# Reviewing nanobody edits against a DUF3006 protein

The target is a DUF3006 domain-containing protein from Bacillaceae, and the sequence shown may be just one domain of it.

Target sequence: MIKLNVTTHSGDDDIIEVEAYDAKELEDKRNNNELESIAIGDNVYSRIDLKNIKRIREELEQLNEN

Starting nanobody (VHH): EVQLLESGGGLVQPGGSLRLSCAASGRTSSIFATGWFRQAPGKGREFVATIFSSSGSPYYGDSVKGRFTISRDNSKNTAYLQMNSLRAEDTAVYYCAAASYFPTRLREPEQYDYWGQGTQVTVSS

In silico complex, binder last:
Amino acid sequence: MIKLNVTTHSGDDDIIEVEAYDAKELEDKRNNNELESIAIGDNVYSRIDLKNIKRIREELEQLNEN
Amino acid sequence: EVQLLESGGGLVQPGGSLRLSCAASGRTSSIFATGWFRQAPGKGREFVATIFSSSGSPYYGDSVKGRFTISRDNSKNTAYLQMNSLRAEDTAVYYCAAASYFPTRLREPEQYDYWGQGTQVTVSS
Repeated sequence: MIKLNVTTHSGDDDIIEVEAYDAKELEDKRNNNELESIAIGDNVYSRIDLKNIKRIREELEQLNEN
Repeated sequence: EVQLLESGGGLVQPGGSLRLSCAASGRTSSIFATGWFRQAPGKGREFVATIFSSSGSPYYGDSVKGRFTISRDNSKNTAYLQMNSLRAEDTAVYYCAAASYFPTRLREPEQYDYWGQGTQVTVSS
């Protein structure tokens, strides 16, 4: 599983686990003015409220902490 | 609302090939992924393949990897499943499915909220 960090301008900071990260698919949907909302897993976001959708790489974070 | 229309099923000999089509209509702009599941008699639905709408990134079930190819023609809102080197165990009803949200578990049928009626593929000697 891959962890996504989804943040919004209104203050959400969500971690969502997915089997695949597809940056181009998410980018195209967030830029699509025909959509008012973007659903990622069980979470529905206002498209214009979305701030960042980032893949978290835990192995690198653990190495940096040590 | 999204409607999915499958075509291309039929009877084929072992080692043969078929191509399935899944044409989507309606509010297709929200579709993240389109794919196929199959169901043999007395079994549950098995993940076959899925493809993301914009990126075209494909994902395959282990039993079909290397033999099947999923592709998409965005100008027609149509996904294709090219099935090569068919075997008797590929015999099933093949269902087209689409997800209107970014799926967390793309191999699970519960992640897909639109479904076609199914098309029979029969592989027999």

The site includes a helical face spanning target K24 to K29, an acidic stretch from E17 to D22, and a strand and loop from I38 to N43. Numbering is sequential along each chain, with no antibody scheme. Nothing here is assayed: all structures and effects on binding are model predictions.

## 1. Position 102

The edit is F to L at position 102, in CDR3. The phenylalanine lies against target V18, D22, L26 and I40, and its backbone hydrogen-bonds with A39 and G41. The edit is predicted to make the nanobody bind worse. The variant cannot be placed reliably, so its contacts are unknown. In this version of the loop, leucine may fill the hydrophobic patch less well.

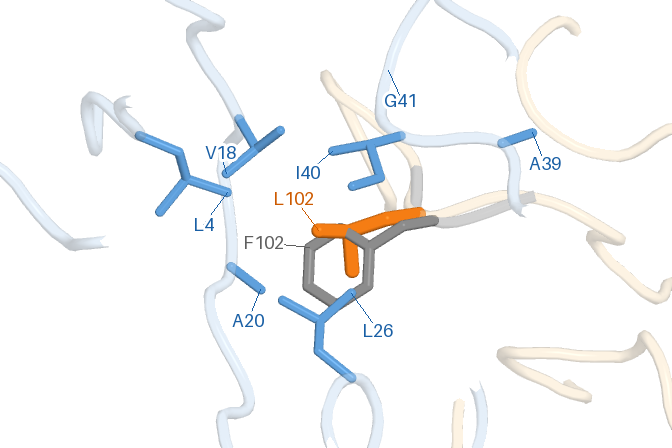
F to L at position 102 near target V18, L26 and I40, with the old side chain gray, the new one orange and target residues blue. Throughout, dashed lines are the polar contacts of just the one model drawn; some don't hold up in repeat predictions, and the text doesn't count them.

## 2. Position 106

The edit is L to Y at position 106, in CDR3, where the backbone hydrogen-bonds to target E19. Predicted affinity is about level with the running best, which stays. The tyrosine keeps that bond and rests against target E19 and A20, while binder S29 bonds to target E34. These additions apparently count for little here.

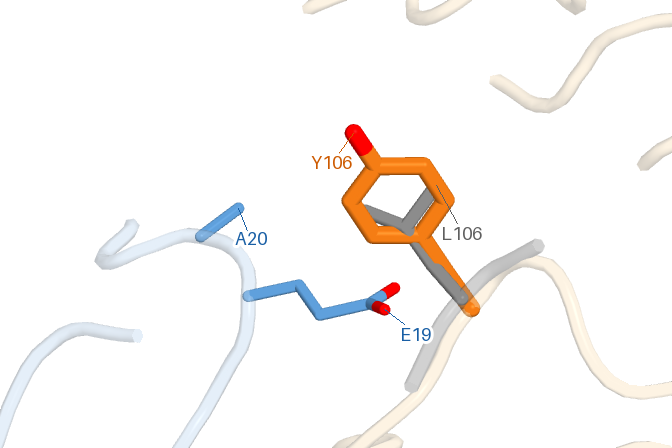
L to Y at position 106, beside target E19 and A20.

## 3. Positions 53 and 57

The edits are S to N at positions 53 and 57, in CDR2. The S53 backbone hydrogen-bonds to target E25, and S57 bonds to target D22. Of the running best and the variant, the better predicted binder is the variant, so both edits carry forward. The asparagines make the same bonds as the serines, leaving the gain unexplained by contacts.

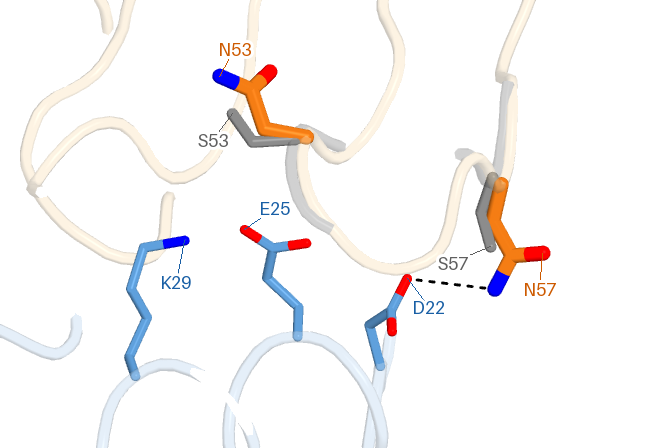
S to N at positions 53 and 57, near target D22, E25 and K29.

## 4. Positions 54 and 102

The edits are S to T at position 54 and F to L at position 102. Binder S54, in CDR2, touches and hydrogen-bonds to target E25 and D28, while F102 covers the hydrophobic patch. The pair is predicted to weaken binding and is dropped. T54 holds E25 but loses D28, L102 no longer reaches D22, and binder T104 leaves target V18. Round 1 suggests the leucine contributes to the decline.

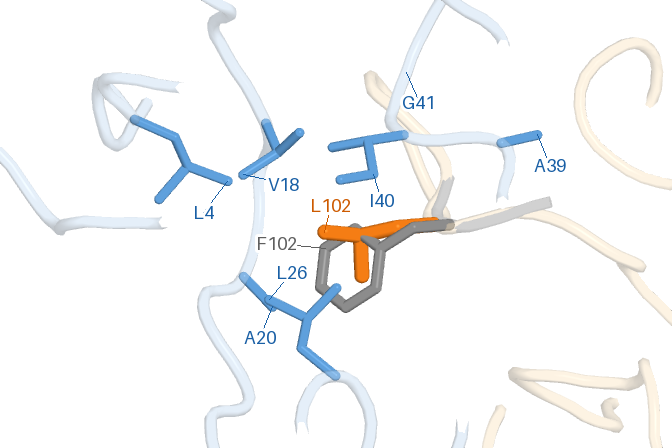
F to L at position 102, among target V18, L26 and I40.

## 5. Positions 102, 104 and 106

The edits are F to L at position 102, T to P at position 104 and L to Y at position 106. F102 occupies the hydrophobic patch, T104 touches target V18, and the backbones at 104 and 106 bond to target E19. Predicted affinity improves over the running best, and all three edits carry forward.

L102 contacts target V18, Y21, L26 and I40, P104 meets G41, and Y106 lies along E19 and A20. The CDR3 backbone bonds persist, although CDR2 loses some hydrogen bonds. Proline may stiffen the loop in a shape that suits leucine, but the gain belongs to the combination.

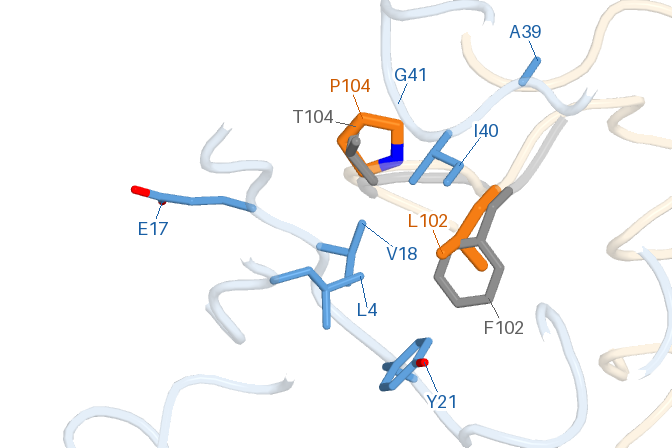
F to L at position 102 and T to P at position 104, near target V18, Y21, I40 and G41.

## 6. Position 33

The edit is A to L at position 33, a CDR1 residue with no lasting target contact. Of the two designs, the variant is predicted to bind better and becomes the running best. The leucine also stays off the target. However, binder F32 gains target I38 and binder F52 gains Y21 and D22, while S54 and S55 shed some contacts. The larger side chain probably acts indirectly, bracing the nearby aromatic rings.

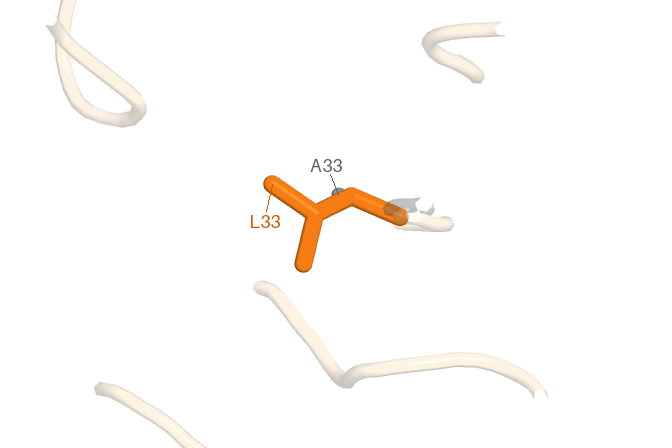
A to L at position 33, with no target residue close enough to draw.

## 7. Positions 59, 104 and 105

The edits are Y to W at position 59, P to W at position 104 and R to Y at position 105. Y59, in CDR2, touches target A20, P104 touches G41, and R105 touches E19. Together the edits are predicted to weaken binding, and none is kept. Those contacts survive, and W104 adds target D42 while Y105 adds M1. Losing proline's rigidity could outweigh the extra surface, though no edit is isolated here.

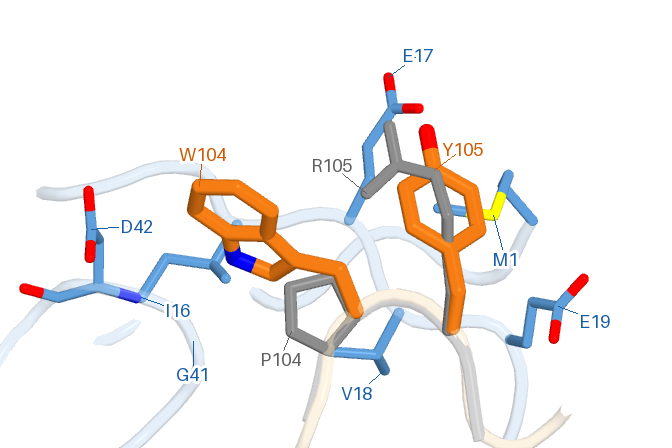
P to W at position 104 and R to Y at position 105, near target M1, E19, G41 and D42.

## 8. Positions 30 and 106

The edits are S to I at position 30 and Y to L at position 106. S30, in CDR1, only grazes target K29 and L35, while Y106 rests on E19 and A20. Predicted affinity falls below the running best, which stays. I30 settles against target L35, but L106 offers only a backbone bond to E19. Binder F32 also loses target I38, and F52 loses Y21. The ring at 106 may matter more now than in round 2, or the isoleucine may disturb CDR1.

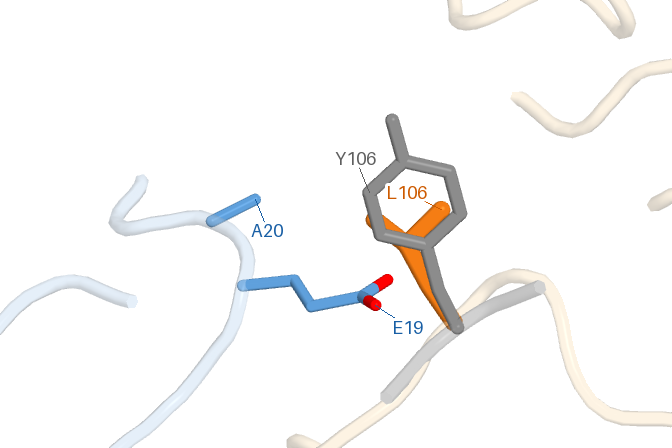
Y to L at position 106, beside target E19 and A20.

## 9. Positions 31, 106 and 107

The edits are I to K at position 31, Y to F at position 106 and R to N at position 107. The I31 backbone bonds to target K29, Y106 covers E19 and A20, and R107 forms a salt bridge with E19. The running best is by far the better predicted binder and stays. K31 and F106 preserve the old contacts, but N107 hardly reaches E19. The lost salt bridge is a likely cause, and placing lysine near target K29 may add repulsion.

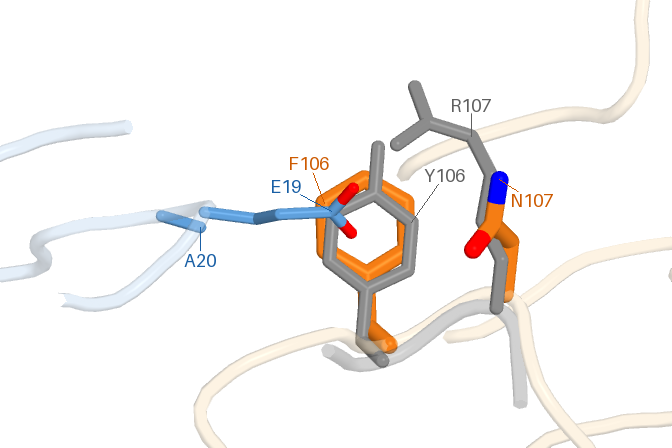
Y to F at position 106 and R to N at position 107, beside target E19 and A20.

## 10. Position 59

The edit is Y to W at position 59, where the ring touches target A20. It is predicted to leave binding essentially unchanged and is not adopted. Tryptophan touches the same alanine, so the larger ring seems to find nothing more to hold.

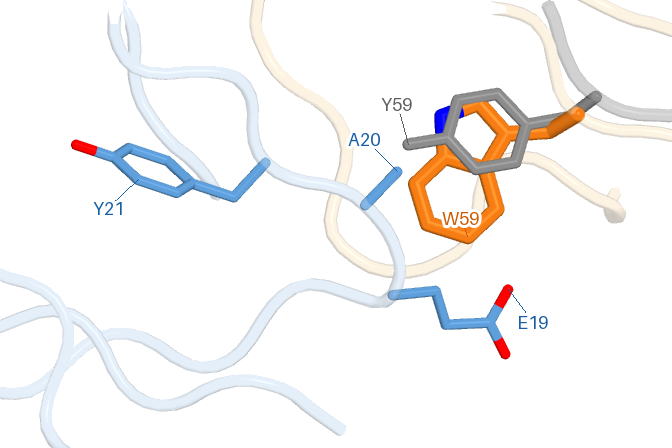
Y to W at position 59, near target E19, A20 and Y21.

## 11. Positions 32, 102 and 107

The edits are F to W at position 32, L to S at position 102 and R to N at position 107. F32 contacts target E25, L26, K29 and I38, L102 contacts V18 and I40, and R107 pairs with E19. Predicted affinity drops far below the running best, which stays. No dependable binding geometry emerges. Crowding at 32, a small polar group against the hydrophobic patch and the missing charge could each contribute.

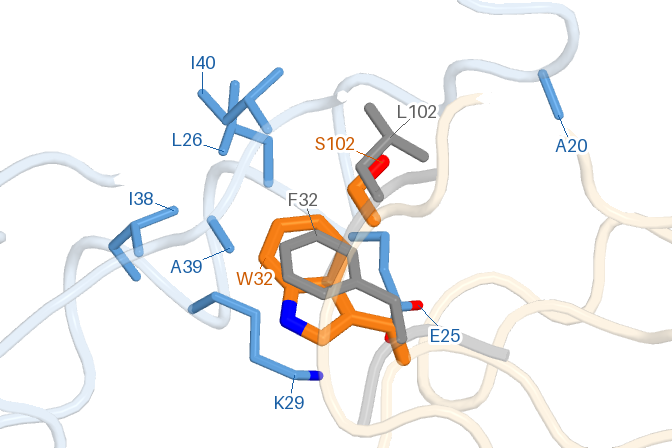
L to S at position 102 and F to W at position 32, near target L26, K29, I38 and I40.

## 12. Positions 54 and 101

The edits are S to T at position 54 and Y to R at position 101. S54 bonds to target E25 and D28, and Y101, in CDR3, leans on A39. The better predicted binder is the variant, and both edits carry forward. Unlike in round 4, T54 keeps the D28 bond, and it also touches target K24. R101 retains A39 and hydrogen-bonds to the G41 backbone. Its charge may suit this acidic target, but neither edit can take sole credit.

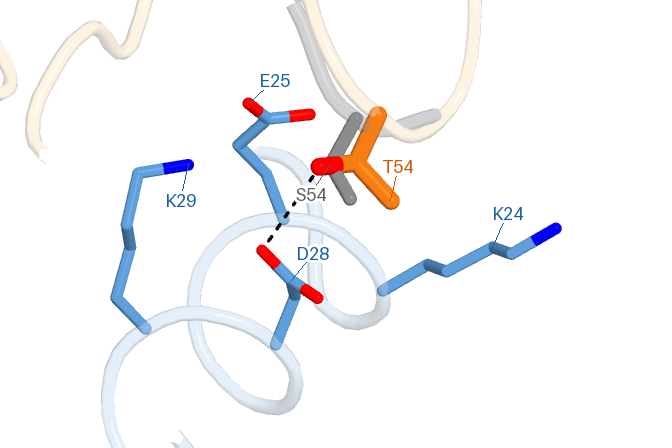
S to T at position 54, near target K24, E25 and D28.

## 13. Positions 52, 53 and 55

The edits are F to K at position 52, N to R at position 53 and S to N at position 55. In CDR2, F52 spans target A20, Y21, D22 and E25, the N53 backbone bonds to E25, and S55 engages D22, K24 and E25. The edits are predicted to make binding much worse and are dropped. The variant's placement is too uncertain to read contacts. Added positive charge apparently cannot make up for disturbing this closely fitted loop.

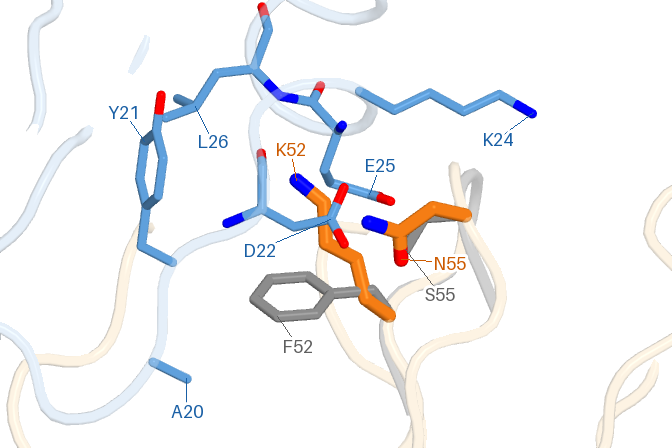
F to K at position 52 and S to N at position 55, with the variant laid onto the earlier design's pose near target D22, K24 and E25.

## 14. Positions 52 and 107

The edits are F to Y at position 52 and R to V at position 107. F52 spans target A20 to D22 plus E25, and R107 pairs with E19. Predicted affinity falls sharply, so the running best stays. Y52 hydrogen-bonds to the A20 backbone but gives up close contact with A20 and Y21, and V107 scarcely meets E19. The new bond probably cannot repay the lost packing and salt bridge.

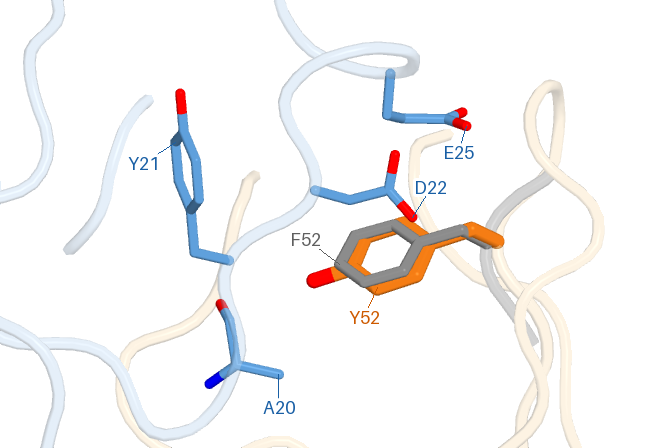
F to Y at position 52, near target A20, Y21, D22 and E25.

## 15. Position 105

The edit is R to Y at position 105, where the arginine now forms a salt bridge with target E19. Neither design is predicted to bind clearly better, and the running best stays. Tyrosine gives up the bridge but lies against target M1 and E19. That may be an even trade while binder R107 remains to pair with E19.

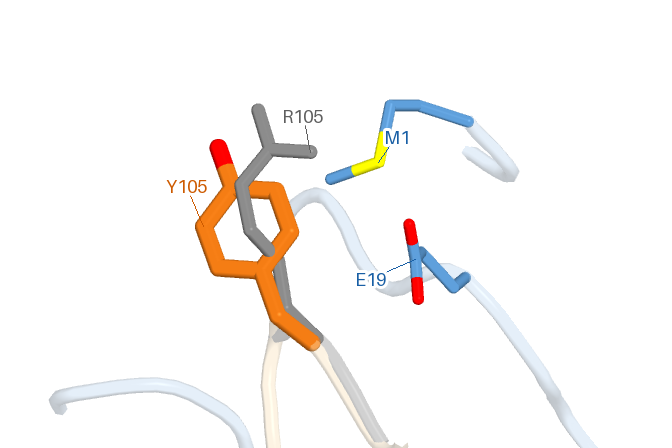
R to Y at position 105, beside target M1 and E19.

## 16. Positions 104 and 107

The edits are P to L at position 104 and R to L at position 107. P104 touches target G41 and bonds through its backbone to E19, the partner of R107. The pair is predicted to weaken binding and is dropped. L104 reproduces the proline's contacts, whereas L107 only brushes E19. The missing salt bridge is again suspect, possibly along with a looser loop.

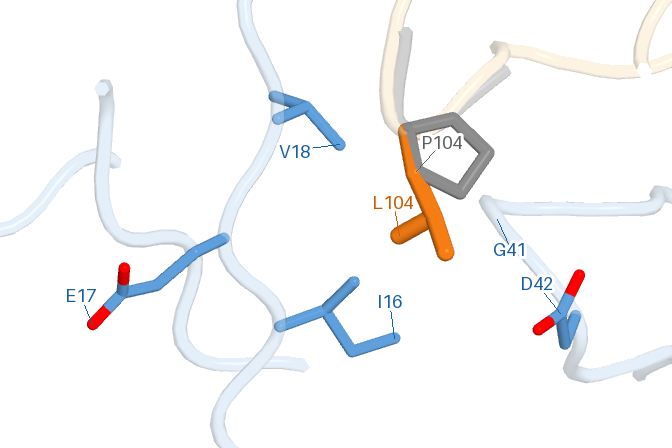
P to L at position 104, near target V18, G41 and D42.

## 17. Positions 52 and 104

The edits are F to I at position 52 and P to V at position 104. F52 contacts target A20, Y21, D22 and E25, and P104 contacts E19 and G41. Predicted affinity is far lower than for the running best, which stays. V104 keeps the proline's contacts, but I52 loses A20 and Y21, and binder N53 and T54 lose bonds to target E25 and D28, respectively. Despite new backbone bonds elsewhere, isoleucine seems a poor substitute for the flat ring.

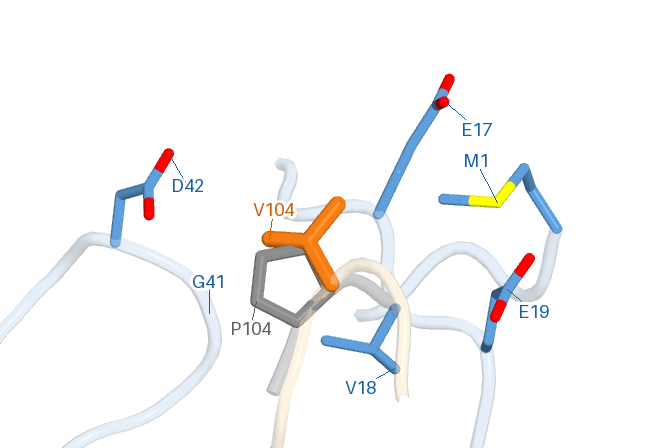
P to V at position 104, near target V18, E19 and G41.

## 18. Position 52

The edit is F to K at position 52, whose ring lies across target A20, Y21, D22 and E25. The running best is by far the better predicted binder and stays. The variant has no reliable placement. This edit alone is enough for a loss like that in round 13, suggesting the spot needs a nonpolar ring despite the nearby acids.

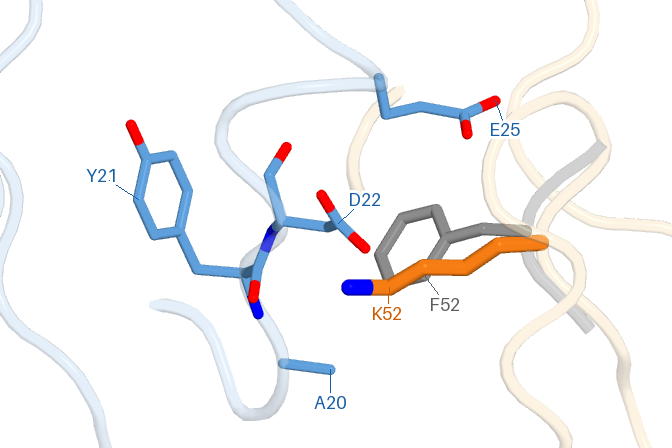
F to K at position 52, near target A20, Y21, D22 and E25.

## The final design

The overall best is the round 12 design, carrying L33, N53, T54, N57, R101, L102, P104 and Y106. It is predicted to bind far better than the start, and its modelled interface is confident.

Final sequence: EVQLLESGGGLVQPGGSLRLSCAASGRTSSIFLTGWFRQAPGKGREFVATIFNTSGNPYYGDSVKGRFTISRDNSKNTAYLQMNSLRAEDTAVYYCAAASRLPPRYREPEQYDYWGQGTQVTVSS

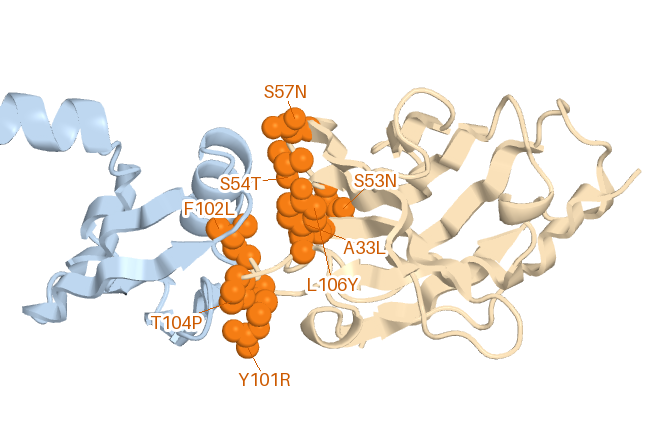
The whole final complex, with the target pale blue, the binder pale orange and side chains that differ from the start as orange spheres.

## What this target wants

The predictions favor phenylalanine at binder position 52, across target A20, Y21, D22 and E25. Around it, neutral polar residues at 53, 54, 55 and 57 supply hydrogen bonds to target D22, E25 and D28. Binder F32 covers target L26 and I38, and leucine at 33 seems to help from behind.

In CDR3, they favor a hydrophobic side chain at 102 against target V18, L26 and I40, with backbone bonds to A39 and G41. Leucine is favored there only alongside P104 and Y106. Arginine suits 107, opposite target E19, and also 101, where it arrived together with T54. Position 59 tolerates tryptophan and 105 tolerates tyrosine, without predicted gain.

Above all, the predictions argue against lysine at 52. Every variant that replaces F52, P104 or R107 also fares worse, although the evidence at 104 and 107 comes entirely from combined edits. Extra bulk or added contacts alone are no assurance of better predicted binding.